# Fitting a minibinder to the sheet and loops of ribosomal protein bS6

This site on bS6, a protein of the bacterial small ribosomal subunit, posed a problem of mixed chemistry. Its strands exposed leucine, isoleucine and aromatic side chains among glutamates and an arginine, with a tyrosine-bearing loop and a helix nearby. A binder had to cover the greasy patches without stranding polar groups away from water.

Target sequence: MKTQVYESAVLINAALEDDQIGNLTNRIKETITSYGGEIVEIEDWGRKRLAYVIKKSKIGYYIIFQYNSSPDLLLKLERFFQLDDNVLRYLTIKLSKDALEQMKQNKLQAAALQEEEKRATEPAVEKTKESAEPNEENNSNNSEPENIQ

Starting binder, 70 residues: GELMTPEEALKLVEEMEKEFAEAEKKEASELLKKYAEEFGIPFKVFPYMSDERAYEALKAIIKILREDLQ

In silico complex, binder last:
Amino acid sequence: MKTQVYESAVLINAALEDDQIGNLTNRIKETITSYGGEIVEIEDWGRKRLAYVIKKSKIGYYIIFQYNSSPDLLLKLERFFQLDDNVLRYLTIKLSKDALEQMKQNKLQAAALQEEEKRATEPAVEKTKESAEPNEENNSNNSEPENIQ
Amino acid sequence: GELMTPEEALKLVEEMEKEFAEAEKKEASELLKKYAEEFGIPFKVFPYMSDERAYEALKAIIKILREDLQ
């Protein structure tokens, strides 16, 4: 059995320095992999203004993890989130494999369109906070995920 | 978005709860997208989520919002 794919949106204390956020991100990754899970994708959304105050903060740092795991791993991961004082909130959603495949295909199509737009026009001052997404965040090695059941 | 006061956020949660109580599962994806945007909740999968999963996500989000605002 018996892994399923999940997406966890994790809200991190924005007062942390970038290396502390990186260390926390690595610990989350290690928690997933140490219990037999597999990282599908990590998306760093950075510091965002919140729509309402959460635990006295008006700004948070969002990172989105997509991963394969067993239900047992998920319990351990969510316990990790609960115990870390710098994880302000988390929410985990179960994904179907069809949804992941559709997302992957849409990202490949968007990356192709973005590359074509770059060649046709010079992006002005936007050095691509969002338009750099096709390669840097999406793991653009262009091969199928190695370990999909 | 602009930062909501606690009272504004609670009113929006009440509206969300009312719509959720009246919604069928086939309406859940649109409702999830609407309220995730209002509350600034980032998920990449919302456009690809089945109605059943969106319904469960709405339920979870309402619970989290009530905890955050209570």

All structures were computed, as was each verdict on whether a mutation helped, hurt or left binding alone; nothing was measured.

## Helix 3 and the target's Tyr52, Arg89 and Leu91

The first variant combined L65F and D68N in the binder's helix 3. Leu65 had rested on target Tyr52, while Asp68 hydrogen-bonded to that tyrosine and formed a salt bridge with target Arg89. The pair ranked far below the start and could not be placed reliably on the target. Lost charge or added bulk could have been responsible.

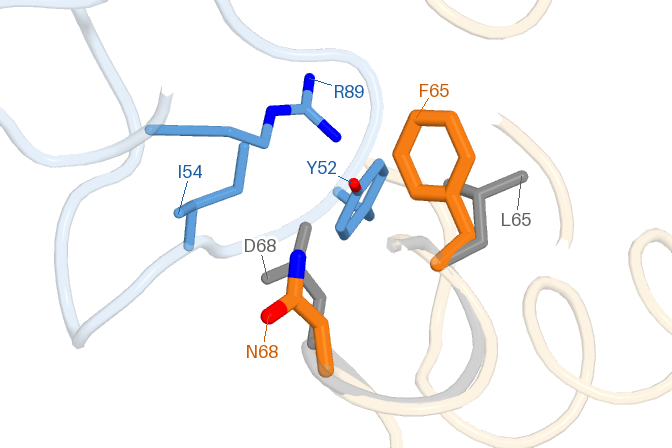
L65F and D68N laid onto the earlier pose, old side chains gray and new orange, with target Tyr52, Ile54 and Arg89 blue. Each close-up shows one of several predicted models, with close polar atoms joined by dashes; the text goes by what most predictions agree on, which may be fewer bonds.

F39Y with D68F changed the same aspartate and binder Phe39, which met target Tyr52 from helix 2. This was a much poorer predicted binder, with no dependable pose. Phenylalanine could offer none of the aspartate's polar interactions, although the new hydroxyl at 39 may also have mattered.

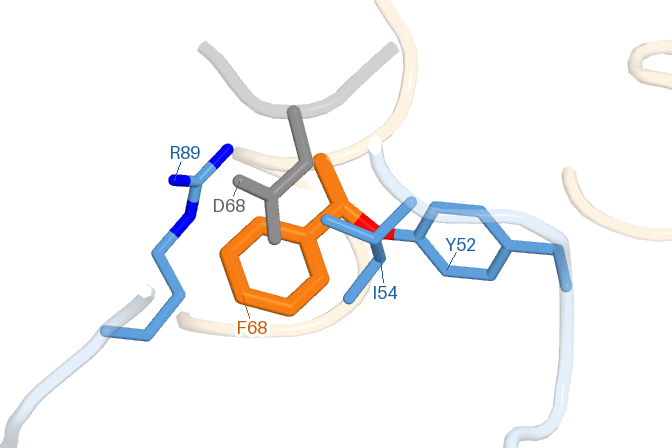
D68F beside target Tyr52, Ile54 and Arg89.

I61M replaced a helix 3 isoleucine lying against target Leu91. It came out ahead in the prediction and became the best design so far. Met61 touched the same leucine, so the contacts did not explain the gain; perhaps the flexible, unbranched chain fitted more comfortably.

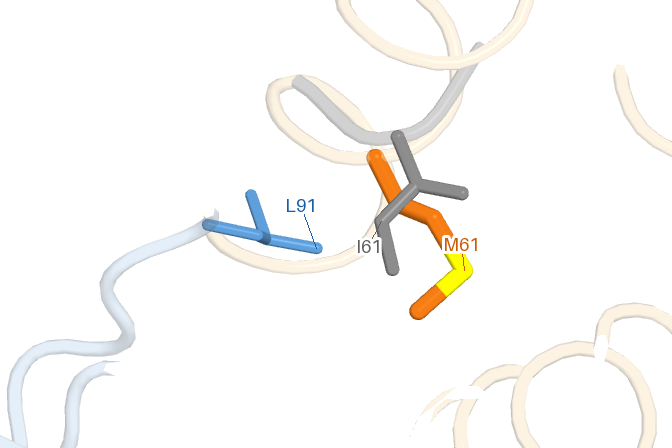
I61M against target Leu91.

On that background, M4Y was paired with D68R. Binder Met4 had made a backbone hydrogen bond to target Ala51, and Asp68 now touched target Ile54 as well as its polar partners. The modelled interface deteriorated sharply, leaving the pose uncertain. Repulsion between the new arginine and target Arg89 was one plausible cause.

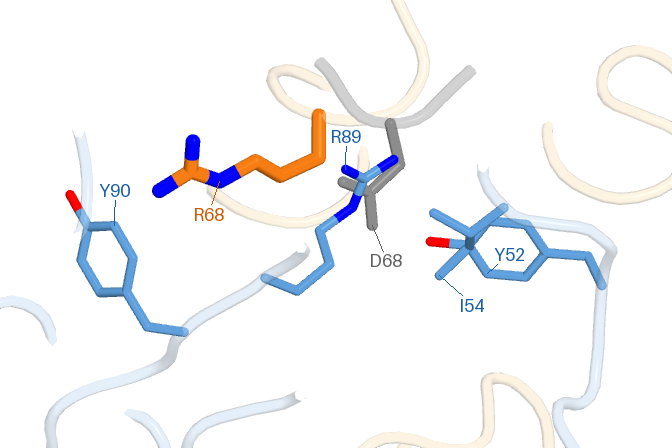
D68R near target Tyr52, Ile54, Arg89 and Tyr90.

A60L and D68L put leucines in place of that aspartate and binder Ala60, which had only grazed target Leu91. The variant ranked far lower and had no reliable placement. Extra hydrophobic surface apparently could not stand in for the carboxylate, though crowding at 60 was also possible.

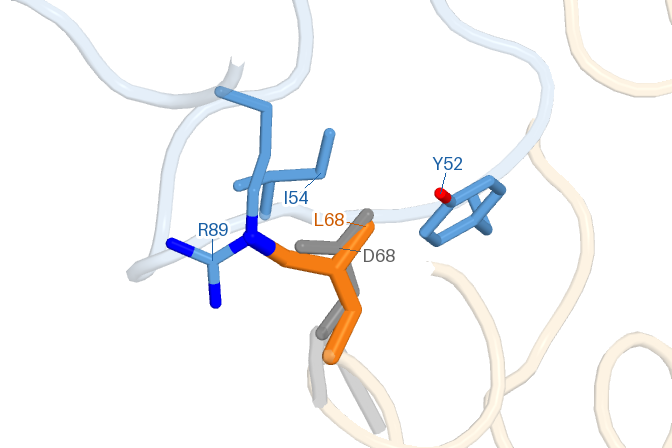
D68L with target Tyr52, Ile54 and Arg89.

## The binder's loops and their helical neighbours

M49F altered a binder loop methionine that lay across target Ile93 and Leu95. It was predicted to bind much more weakly. Phe49 kept only Ile93 and the pose shifted: binder Phe43 left target Glu7 and Ile93, and binder Lys44 lost its backbone hydrogen bond to Glu7. The rigid ring probably could not fit without displacing the loop.

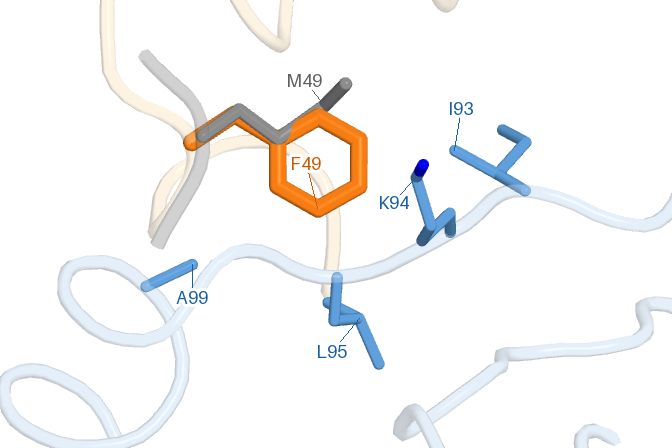
M49F among target Ile93, Lys94, Leu95 and Ala99.

L3W and M4Y enlarged binder Leu3, which touched target Tyr52, Val53 and Lys58, and Met4, the partner of target Ala51. The variant fell far behind in the prediction. Yet Trp3 added target Leu50 and Ala51 to the old contacts, and Tyr4 kept the backbone bond. The contacts left the loss unexplained, but touching more had evidently not meant fitting better.

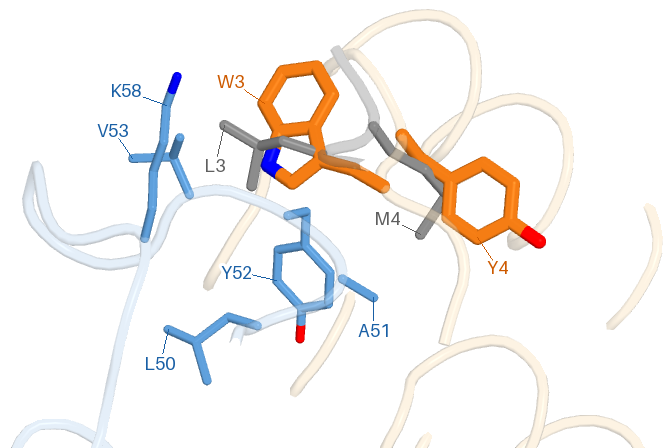
L3W and M4Y along target Leu50, Ala51, Tyr52, Val53 and Lys58.

D68V changed only the binder aspartate that linked target Tyr52 and Arg89. It was a far poorer predicted binder, without a trustworthy pose. Replacing Asp68 was therefore enough by itself, most likely because valine could neither accept the hydrogen bond nor pair with the charge.

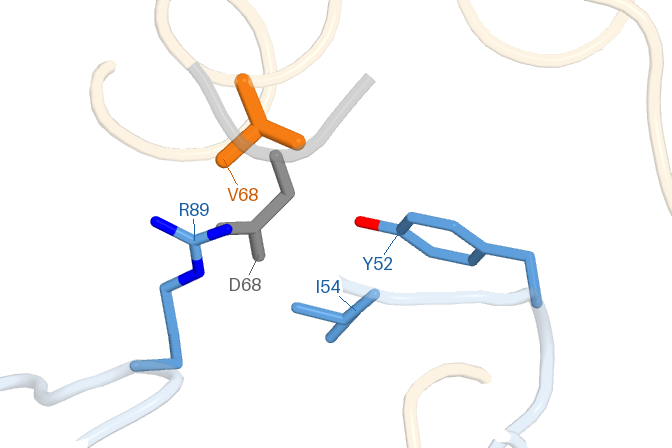
D68V facing target Tyr52, Ile54 and Arg89.

I64M exchanged a helix 3 isoleucine that leaned on target Arg89. The ranking hardly moved, and the mutation was not kept. Met64 reached target Leu91 as well, suggesting room for a longer chain but little reward.

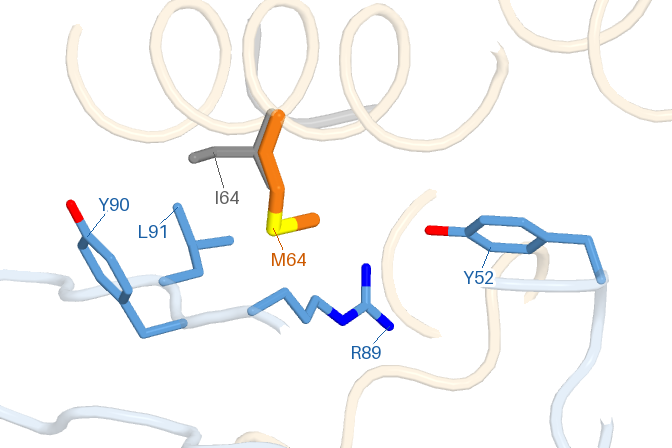
I64M near target Tyr52, Arg89, Tyr90 and Leu91.

L3E placed a charge where binder Leu3 met the target's Tyr52 loop, while F43P removed a binder ring seated on target Glu7, Ala9, Leu91 and Ile93. The modelled interface deteriorated badly, and no pose was convincing. Losing the ring's broad coverage of the sheet seemed a likely cause, but could not be separated from the glutamate's effect.

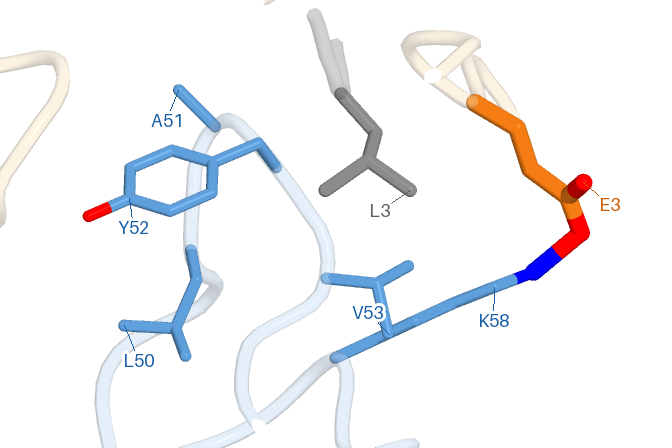
L3E beside target Leu50, Ala51, Tyr52, Val53 and Lys58.

F39R swapped the helix 2 ring that touched target Tyr52 for arginine. This variant ranked much lower, with its position on the target unresolved. The tyrosine's surroundings presumably suited a nonpolar ring better than a charge that was costly to strip of water.

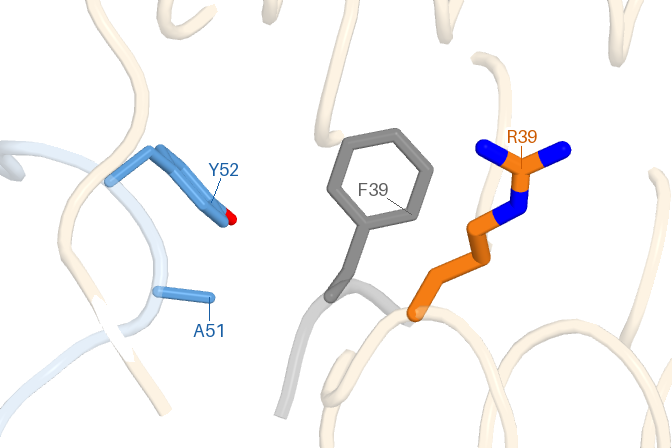
F39R laid onto the earlier pose, with target Ala51 and Tyr52.

G40S came with D68Q. Binder Gly40 had brushed target Ala51 and Tyr62, while Asp68 held target Tyr52 and Arg89. Predicted binding was far weaker, and no clear pose emerged. Glutamine could still hydrogen-bond but was longer and neutral; serine may also have strained a loop conformation suited to glycine.

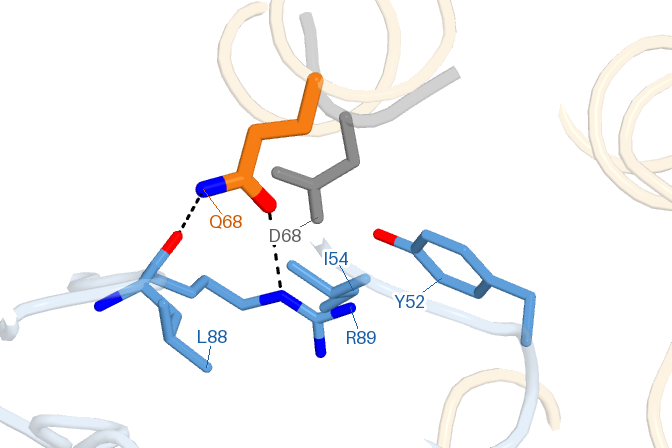
D68Q among target Tyr52, Ile54, Leu88 and Arg89.

## The face of the sheet and its borders

P42V and P47N replaced two binder prolines, Pro42 on target Trp45, Tyr62 and Ile64, and Pro47 in glancing contact with target Gln102 and Asn142. The variant came out behind in the prediction. Val42 kept its partners and Asn47 found no steady one. Binder Phe46 gained target Ile93, but helix 3 lost contacts with target Leu91, Ile93 and Lys94, so the prolines may have helped set the loop against the helix.

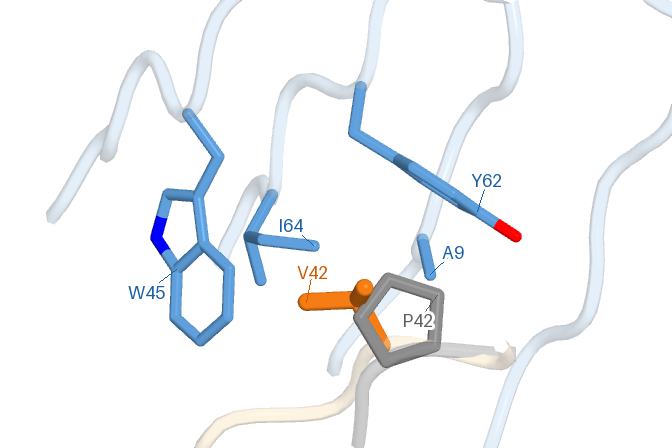
P42V against target Ala9, Trp45, Tyr62 and Ile64.

A57V enlarged the helix 3 alanine sitting on target Ile93. It was a poorer predicted binder. Val57 still touched Ile93, which hinted at a gap too narrow for a branched side chain.

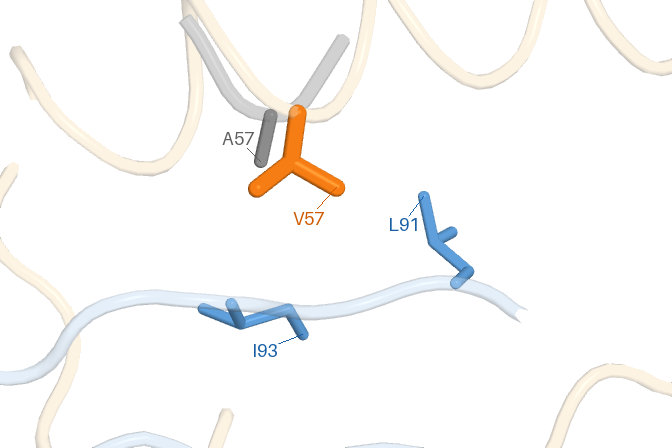
A57V over target Leu91 and Ile93.

L3Y and P47G changed the binder leucine on target Tyr52, Val53 and Lys58, and the lightly engaged Pro47. This combination ranked lower. Tyr3 hydrogen-bonded to Lys58 but gave up Tyr52 and Val53, and Gly47 made no lasting contact. Either lost packing or a looser loop could have accounted for it.

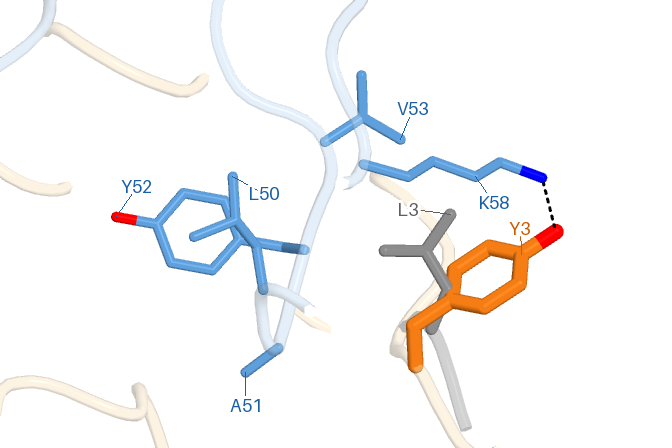
L3Y with target Leu50, Ala51, Tyr52, Val53 and Lys58.

V45Y and L65I changed binder Val45, on target Glu7, Ile93 and Leu95, and binder Leu65, on target Tyr52. The variant was predicted to bind much more tightly, and both mutations joined I61M in the best design so far. Ile65 stayed on Tyr52. Tyr45 hydrogen-bonded to target Glu41 and Asn106, and through its backbone to Glu7, while lying against target Gln66, Leu95, Ala99, Gln102 and Met103.

Nearby, binder Lys44 gained a salt bridge to target Glu41, and binder Ser50 a backbone hydrogen bond to target Ser96. Binder Tyr48 traded target Met103 and Asn106 for Asp98. A better-seated loop was an attractive explanation, but neither mutation was tested alone.

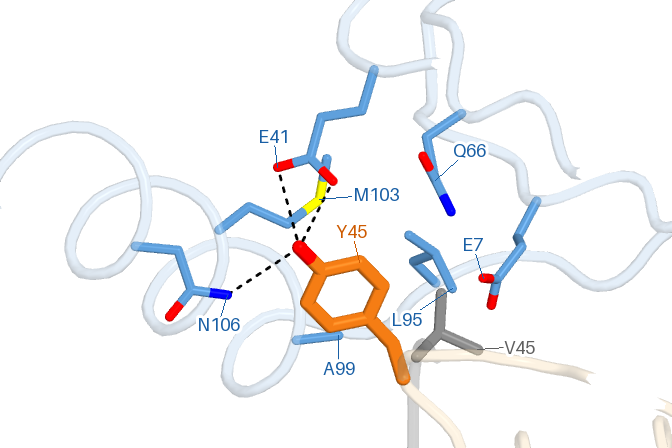
V45Y among target Glu7, Glu41, Gln66, Leu95, Ala99, Met103 and Asn106.

In this new background, L3M replaced the binder leucine on target Tyr52, Val53 and Lys58. The prediction was about level, and leucine stayed. Met3 let go of Val53, while changes elsewhere may have cancelled out: binder Glu67 gained a salt bridge to target Arg89, for example, as binder Ile41 lost touch with it.

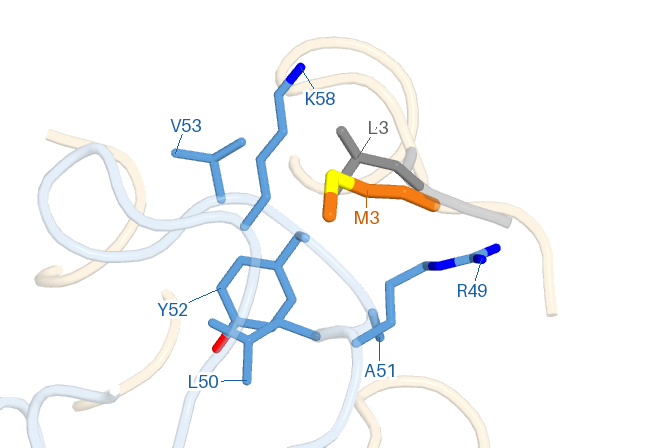
L3M alongside target Arg49 through Val53, and Lys58.

A57L put a leucine where binder Ala57 met target Ile93. The modelled interface deteriorated greatly. Leu57 reached target Leu91 too, but binder Met4, Ile41 and Phe43 lost target Tyr52, Arg89 and Glu7, respectively. Together with the valine result, this suggested that bulk here wedged the surfaces apart.

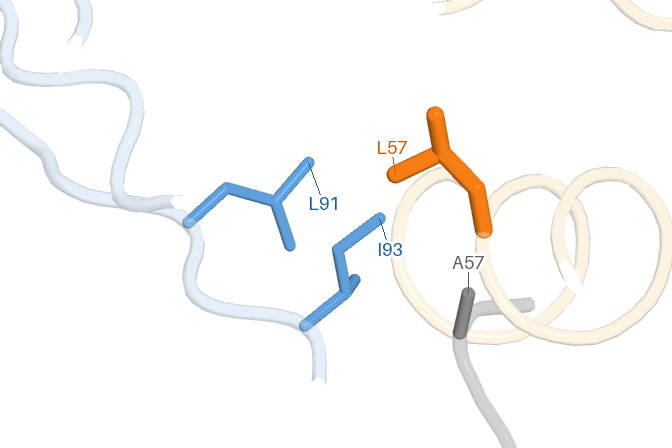
A57L over target Leu91 and Ile93.

Y45S removed the binder ring spanning target Glu41, Gln66 and the Ala99 to Asn106 stretch of helix. It ranked about the same, and tyrosine was retained. Ser45 touched target Leu95, kept the backbone bond to target Glu7 and added a side-chain bond to it, while binder Tyr48 returned to target Met103 and Asn106. The ring thus seemed dispensable. The earlier gain may have come from the backbone bond that valine lacked, from Ile65, or from both.

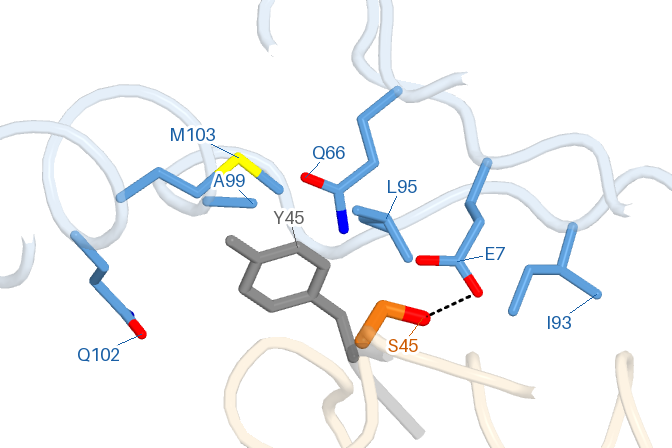
Y45S near target Glu7, Gln66, Ile93, Leu95, Ala99, Gln102 and Met103.

## The interface as a whole

The best design overall carried V45Y, I61M and L65I. It ranked far above the start, and its interface was predicted with confidence.

Final binder: GELMTPEEALKLVEEMEKEFAEAEKKEASELLKKYAEEFGIPFKYFPYMSDERAYEALKAMIKIIREDLQ

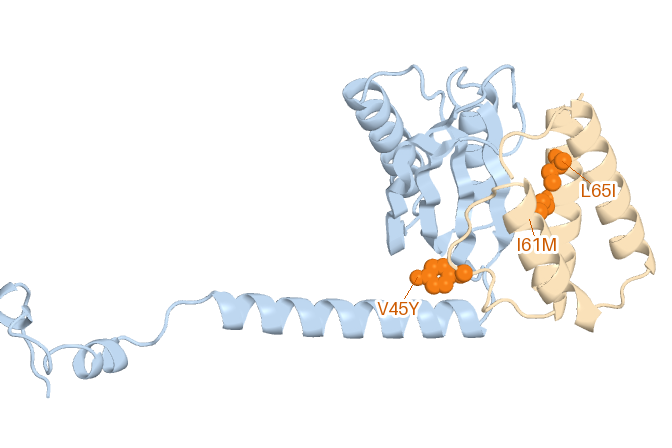
The final complex, target pale blue and binder pale orange, with the V45Y, I61M and L65I side chains as orange spheres.

The predictions favored an aspartate at binder position 68, joining target Tyr52 and Arg89, with nonpolar binder residues around that tyrosine: Phe39, Ile65, Leu69, and leucine or methionine at 3. Over target Leu91, Ile93 and Leu95, they favored flexible methionines at binder positions 49 and 61 and a small alanine at 57. Binder Pro42 and Phe43 also covered the sheet, though each was changed only in a paired mutation. At binder position 45, tyrosine and serine served about equally, both with a backbone bond to target Glu7, beside a Lys44 that paired with target glutamates.

The changes to avoid, by these predictions, were removing the carboxylate at 68, putting arginine at 39 or a rigid ring at 49, enlarging 57, and loading both 3 and 4 with aromatics.